# Fitting a nanobody to a Streptomyces ATP-binding protein

A surface that mixes oily and charged side chains poses an awkward problem for a binder. Covering the oily parts releases water, but covering a charge without giving it a partner costs energy. The largely helical site on this target, an ATP-binding protein from Streptomyces, was such a surface, with leucines and a phenylalanine lying near arginines and acidic residues.

Target sequence: MATHTAPEIQEMGCHDARAEVRAVVEAACRLRSGQARRFREDALLVAGELTSNAILHGGGLTRFNARIEDGSLLVQVSDRSMTAPHLVRHDPGLPGGFGWMITQRLASHVSVDIQPDGKTVTAVLALP

Starting nanobody: QVQLVESGGGLVQPGGSLRLSCAASGFTVGDSLMTWVRQAPGKGPEWIAVILSAGLTVRTDSTKGRFTISRDNAKNTLYLQMTSLKPEDTALYYCAKLEDFTPEPLYRGPGTQVTVSS

The predicted pose of the binder on its target:
């Protein structure tokens, strides 16, 4: 029986997550060029925010997954922190709170699943 | 070859309005994540508002809805419309191109001074 562990640790960083989201969106989308481009950019911003948050504030990125499900892109990011993200928390002069706020504005749904060894944040972006 | 040049600052009385402009060259504003930042004397930079390539905008609550980011893609220019100006809005204002939401912008301009004083 083979156990397949998803990519983990800080070596799979924001660059790898962006590449995976780009590939998934481009394989699944048959959008007009302007809509496809804007959706891809939004998806990359969301993926970047979630992975950056995991790396910088979550104790490290332990799992990343992006897939198309029921007409939506799902981006899932796991880390080692059991602390839920806040809606608005920012340092004056830094856009950290903007990133989470923008994620919630772009996603049709955001959920947080907290476990004994960390958490998983899932953002759902409806394909246009 | 990338350049950002702000204009429209100056001395204004409390309650007044200004529109800041940021003329960009070397890249397309309409394809970019853009922001306005202000820095008051003795303080760190404060990010005022961002605009995404798709046009979604988000702004800081600290200005209480008085400042609006916008752009004109045909002129490749970013704007900040400022109203009901207060002395605490006195700062150097600059525009910036971001790659993501990290603190360091990819490019920024030299800024334009806004001074609100009676």
């Amino acid at each position: 029986m083979a156990t397949h562990t998803a990519p983990e640790i800080q070596e799979m960083g924001c660059h790898d997550a962006r590449a995976e989201v780009r590939a998934v969106v481009e394989a699944a989308c048959r959008l007009r060029s302007g809509q496809a481009r804007r959706f891809r950019e939004d998806a990359l911003l969301v993926a970047g925010e979630l992975t950056s948050n995991a790396i910088l504030h979550g104790g490290g990125l332990t799992r990343f997954n992006a897939r198309i499900e029921d007409g939506s892109l799902l981006v899932q990011v796991s880390d080692r922190s059991m602390t839920a993200p806040h809606l608005v928390r920012h340092d004056p002069g830094l856009p950290g709170g903007f990133g989470w706020m923008i994620t919630q504005r772009l996603a049709s749904h955001v959920s947080v699943d907290i476990q004994p060894d960390g958490k998983t944040v899932t953002a759902v972006l409806a394909l246009p | 070859q990338v350049q950002l040049v702000e204009s429209g600052g100056g001395l204004v009385q409390p309650g007044g309005s200004l529109r800041l402009s940021c003329a960009a060259s070397g890249f397309t504003v309409g394809d970019s994540l853009m922001t306005w930042v202000r820095q008051a004397p003795g303080k760190g930079p404060e990010w005022i508002a961002v605009i995404l390539s798709a046009g979604l905008t988000v702004r800081t609550d600290s200005t209480k809805g008085r400042f609006t980011i916008s752009r004109d893609n045909a002129k490749n220019t970013l704007y900040l419309q400022m109203t009901s100006l207060k002395p605490e809005d006195t700062a150097l204002y600059y525009c910036a191109k971001l790659e993501d939401f990290t603190p360091e912008p990819l490019y920024r301009g030299p800024g334009t001074q806004v001074t609100v004083s009676s």

Residues are numbered sequentially along each chain, not by an antibody scheme. All structures and binding changes described here were predicted by a computational model, and none was observed experimentally.

The starting nanobody used its three binding loops, CDR1, CDR2 and CDR3, along with part of its framework. Each design made one or two replacements in the template, meaning the best design up to that point, and was compared with it.

## The edges of the interface

The first design made the replacement T102D in CDR3, where the binder's Thr102 only grazed the target's Pro95. The change was expected to hurt, and the template stayed as it was. The variant could not be placed reliably on the target, so there were no new contacts to explain the result.

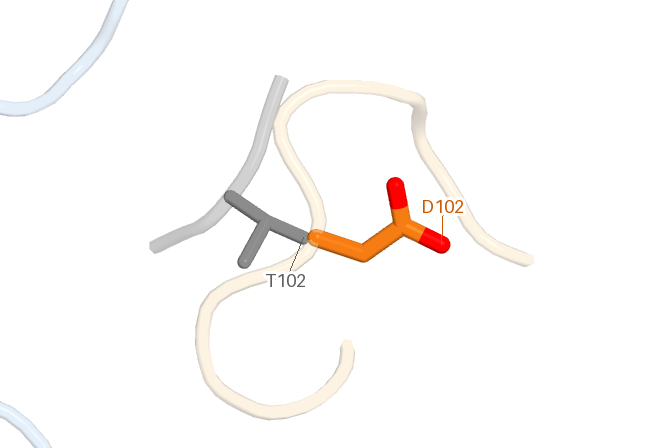
T102D is shown on the template's pose, with the old side chain gray and the new one orange; target residues, blue in close-ups, are too distant to appear. In every panel, a dashed line is a polar contact in that particular model; some don't hold up in repeat predictions, and the text doesn't count them.

T57D+R59Q altered two CDR2 residues: Thr57, which brushed the target's Arg105, and Arg59, which brushed its Phe98. This pair was also expected to hurt. No dependable binding geometry emerged. Together the replacements made the loop more negative, which may have mattered, but neither could be blamed individually.

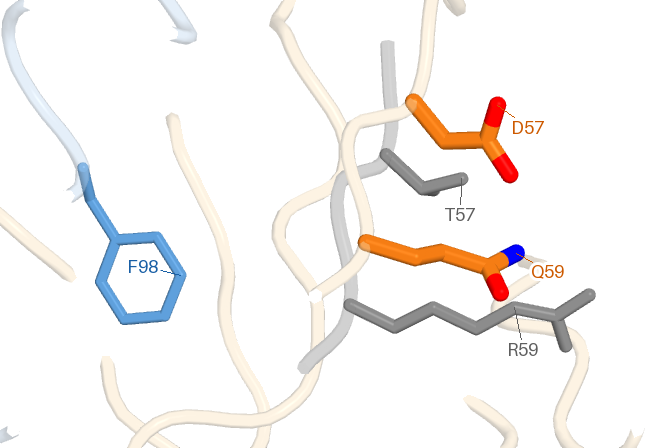
The binder's T57D+R59Q replacements are shown with target Phe98.

## CDR1 and CDR3 against the hydrophobic patch

In L33Y+F101S, the binder exchanged a CDR1 leucine that rested on target Leu45 and a CDR3 phenylalanine that lay against target Gly99 and Ile102. The combination was expected to hurt binding. The model found no convincing placement for it. Serine would remove a broad nonpolar surface and tyrosine would need more room than leucine, so either could have disturbed the fit.

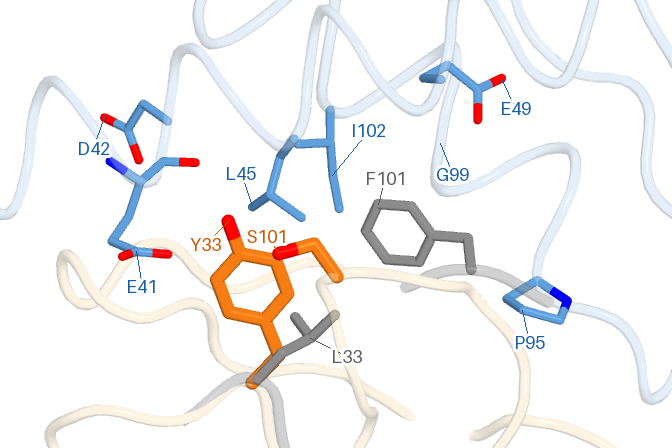
L33Y+F101S is laid onto the template's pose, among target residues including Leu45, Gly99 and Ile102.

F101Y changed only that phenylalanine, adding a hydroxyl to the ring beside target Gly99 and Ile102. It was expected to hurt, leaving the starting nanobody as the template. Again the complex was uncertain. One possible reason is that the ring needed a snug, nonpolar setting with no room or partner for a hydroxyl.

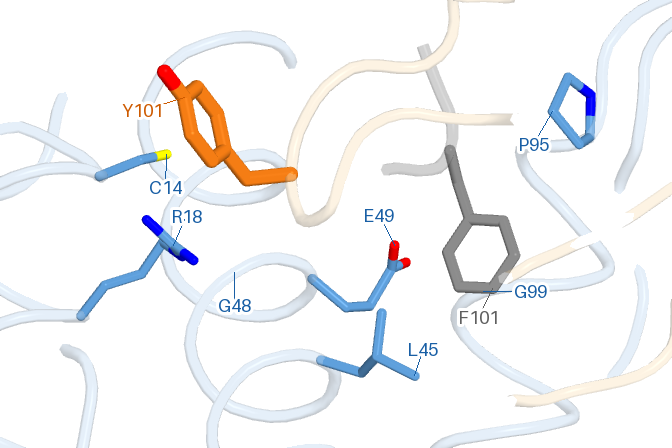
F101Y is laid onto the template's pose, with target residues including Cys14, Leu45, Gly48 and Gly99.

## Along the target helix bearing Asp42 and Leu45

D100P replaced a CDR3 aspartate that had no consistent contact with the target. This was expected to help greatly, and the design became the template. The binder's new Pro100 sat against target Leu44 and Leu45. Proline probably suited those leucines because its ring is nonpolar and it restricts the loop's backbone, whereas aspartate prefers to stay in water.

Other contacts shifted too. The binder's Phe101 left target Gly99 and Ile102 for Cys14, and its Leu52 lost contact with target Leu45. Its Ser53 gained a backbone hydrogen bond to target Asp42, while its Val58 reached target Arg105.

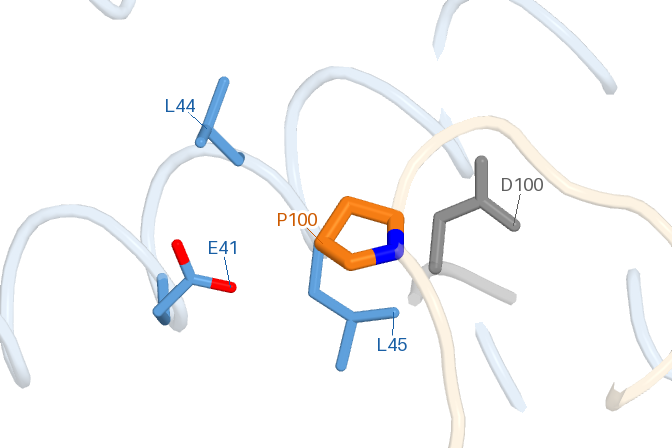
D100P is shown with target Glu41, Leu44 and Leu45, the earlier binder laid onto the new pose.

A54S added a hydroxyl to CDR2's Ala54, whose backbone formed a hydrogen bond to target Asp42. The replacement was expected to hurt badly and was not kept. Serine preserved that bond and added another to the same aspartate, while the binder's Leu52 lost its contact there. These changes do not readily explain so large a penalty. Perhaps the extra bond failed to repay the cost of stripping water from the polar groups.

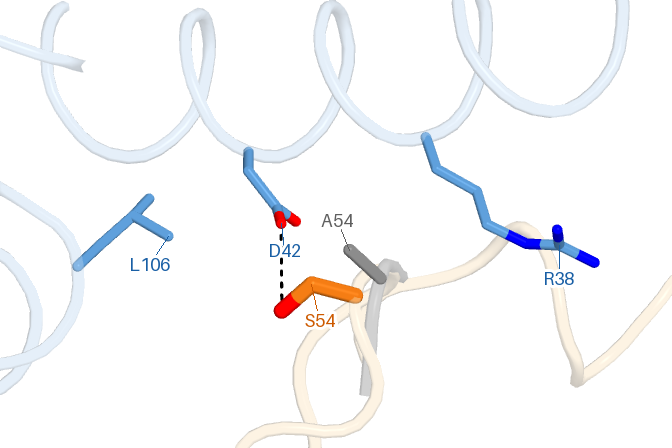
The binder's A54S replacement appears with target Arg38, Asp42 and Leu106.

## Around target Phe98 and Pro95

V58F+P103M enlarged two binder residues. Val58 in CDR2 touched target Met101, Ile102 and Arg105, while Pro103 in CDR3 only skimmed target Pro95. The pair was expected to help, and both joined D100P in the template.

The binder's Phe58 kept valine's partners and added target Phe98, and its Met103 met target Leu45 and Gly96. Elsewhere, binder Glu99 gained a salt bridge to target Arg18, and binder Pro100 reached target Glu41. CDR2 gave up the contact of its Val50 with target Ile102 and those of its Leu52 and Ser53 with target Asp42. Fuller coverage of nonpolar surface was a likely benefit, although this design alone could not divide the credit.

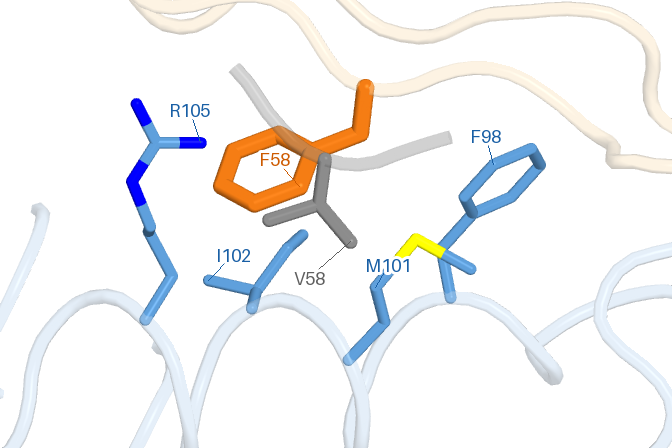
The binder's V58F replacement is shown with target Phe98, Met101, Ile102 and Arg105.

## CDR3 beside target Arg18 and Leu44

E99W put tryptophan in place of the binder glutamate that paired with target Arg18. Binding was expected to suffer. Tryptophan found no lasting partner, and the neighboring binder Pro100 lost contact with target Leu44. The design had apparently surrendered a charge pair without gaining any packing in return.

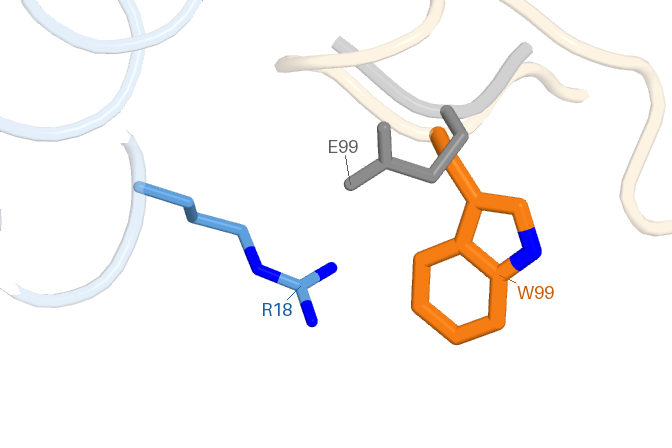
The binder's E99W replacement is shown with target Arg18.

P100I exchanged the binder proline lying against target Glu41, Leu44 and Leu45 for isoleucine. It was expected to make little difference, so proline stayed. Isoleucine touched the same three residues. The binder's Met103 moved from target Leu45 to Ile102, and its Leu33 and Leu52 lost target Leu45 and Leu106, respectively. The tie suggested that proline's advantage over aspartate owed more to nonpolar character than to rigidity.

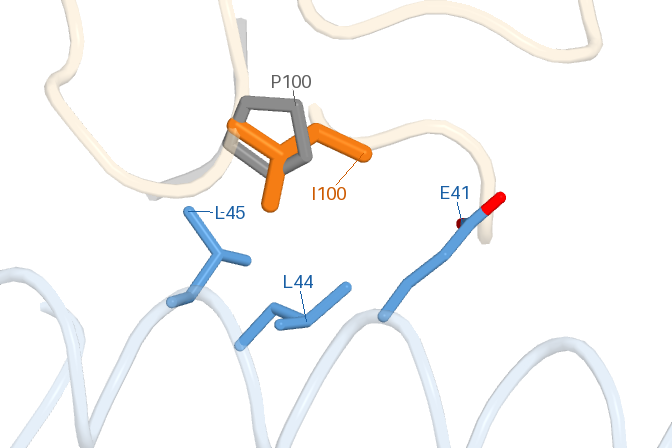
The binder's P100I replacement appears with target Glu41, Leu44 and Leu45.

E99D shortened the binder's acidic partner for target Arg18 by one carbon. Predicted binding was about the same, and the template kept glutamate. Aspartate still formed the salt bridge. Taken with the tryptophan result, this implied that negative charge mattered more here than exact reach.

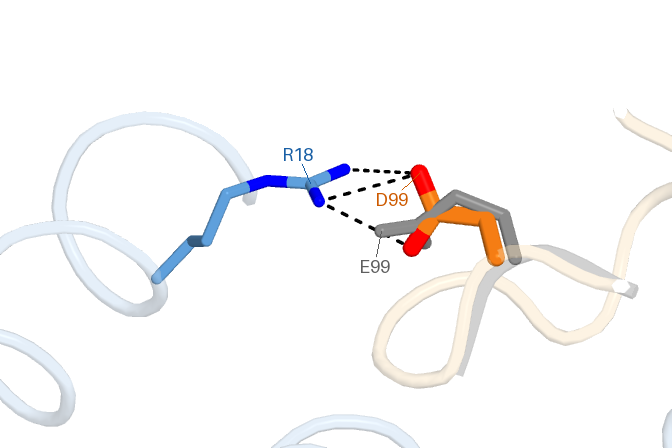
The binder's E99D replacement is shown with target Arg18.

## CDR2 between target Arg38 and Arg105

T57G removed the side chain of the binder's Thr57, which had no persistent target contact in this template. The replacement was expected neither to help nor to hurt, and it was not carried forward. Glycine made no regular contact either, suggesting that the threonine side chain contributed little.

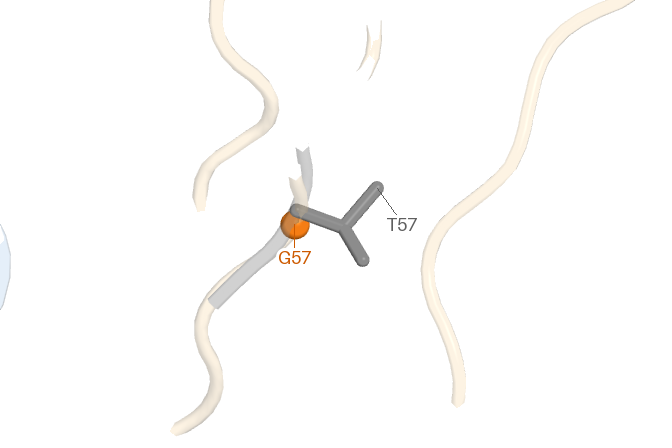
The binder's T57G replacement is shown with no target residue near enough to draw.

L52F+L56D changed two binder leucines. Leu52 nestled against target Leu45, Ile102 and Leu106, and Leu56 leaned on target Arg105. Together the replacements were expected to hurt.

The binder's Phe52 held on to target Leu45 and Ile102 but lost Leu106, while its Asp56 left target Arg105 for a salt bridge with Arg38. Binder Leu33 also shifted from target Leu45 to Glu41. The new charge pair may have been too little to offset the lost packing, though the two replacements were not separated.

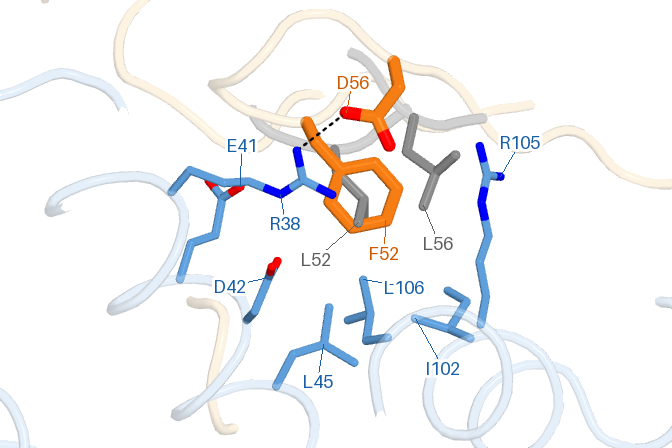
The binder's L52F+L56D replacements appear among target residues including Arg38, Leu45, Ile102, Arg105 and Leu106.

F58L substituted leucine for the binder phenylalanine that spanned target Phe98, Met101, Ile102 and Arg105. This was expected to hurt, so phenylalanine remained. Leucine kept the first three contacts but missed the arginine, and binder Met103 lost target Leu45. A broad, flat ring probably filled this surface better than a smaller branched chain, supporting a role for V58F in the earlier pair.

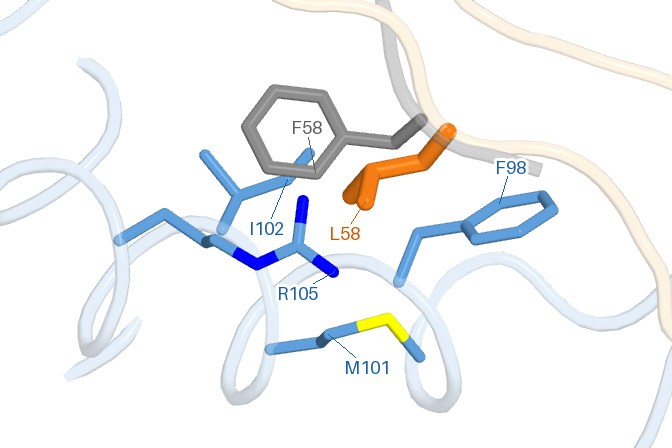
The binder's F58L replacement is shown with target Phe98, Met101, Ile102 and Arg105.

S53D placed a negative charge at the binder's Ser53, which had made only glancing contact with target Arg38 and Glu41. The replacement was expected to help, and it entered the template. Asp53 formed salt bridges with target Arg37 and Arg38, rested against the latter, and made a backbone hydrogen bond to target Glu41. Attraction to two arginines apparently outweighed both the nearby negative charge of that glutamate and the loss of binder Met103's contact with target Leu45.

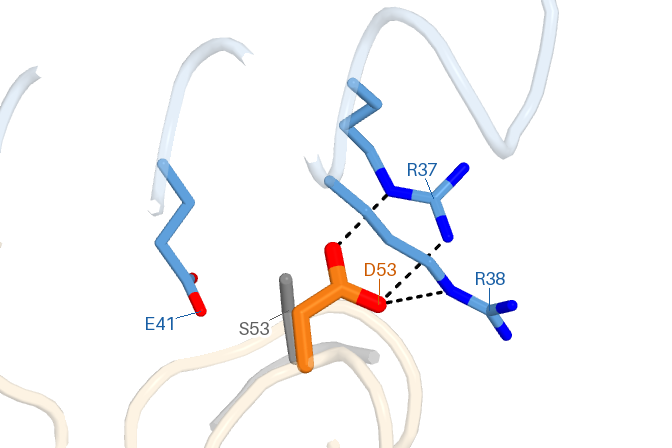
The binder's S53D replacement appears with target Arg37, Arg38 and Glu41.

L56I swapped the binder leucine beside target Arg105 for its isomer. No real change in binding was expected, and leucine stayed. Isoleucine touched the same arginine, so either nonpolar shape seemed adequate.

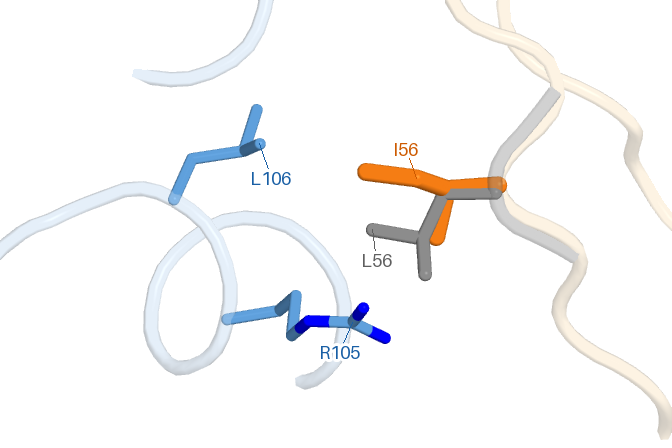
The binder's L56I replacement is shown with target Arg105 and Leu106.

## The whole interface

The best design carried S53D+V58F+D100P+P103M. It was predicted to bind far better than the starting nanobody, and its interface was modelled with confidence.

Final sequence: QVQLVESGGGLVQPGGSLRLSCAASGFTVGDSLMTWVRQAPGKGPEWIAVILDAGLTFRTDSTKGRFTISRDNAKNTLYLQMTSLKPEDTALYYCAKLEPFTMEPLYRGPGTQVTVSS

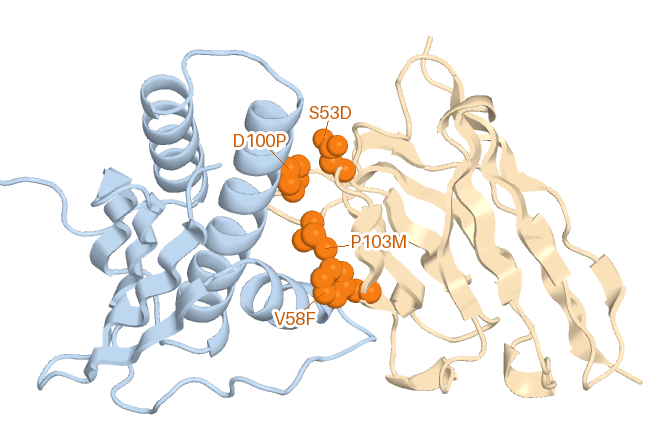
The final complex is shown with the target pale blue, the binder pale orange and the side chains that differ from the start as orange spheres.

The predictions favored a nonpolar center flanked by matched charges. In CDR3, that meant proline or isoleucine at position 100 against target Leu44 and Leu45. Beside it, binder Phe101 ended up among target Cys14, Ala17, Arg18, Leu44, Ala47, Gly48 and Thr51. In CDR2, it meant an aromatic ring at position 58 across target Phe98, Met101, Ile102 and Arg105, with leucine retained at 52 and leucine or isoleucine at 56. The binder's Trp47 and Val50 also covered target Phe98 but were never varied, and the contribution of its Met103 remained unresolved.

Around that center, the model favored acidic binder residues facing arginines: aspartate at 53 for target Arg37 and Arg38, and either acid at 99 for target Arg18. The binder's unchanged Asp31 also paired with target Arg37.

The predictions argued against adding a hydroxyl at binder position 54, putting tryptophan at 99 or shrinking the side chain at 58. In the starting design, they also disfavored tyrosine at 101 and aspartate at 102. An extra hydrogen bond or salt bridge was not enough by itself, and added charge was expected to help where it met an opposite charge and left the main nonpolar packing intact.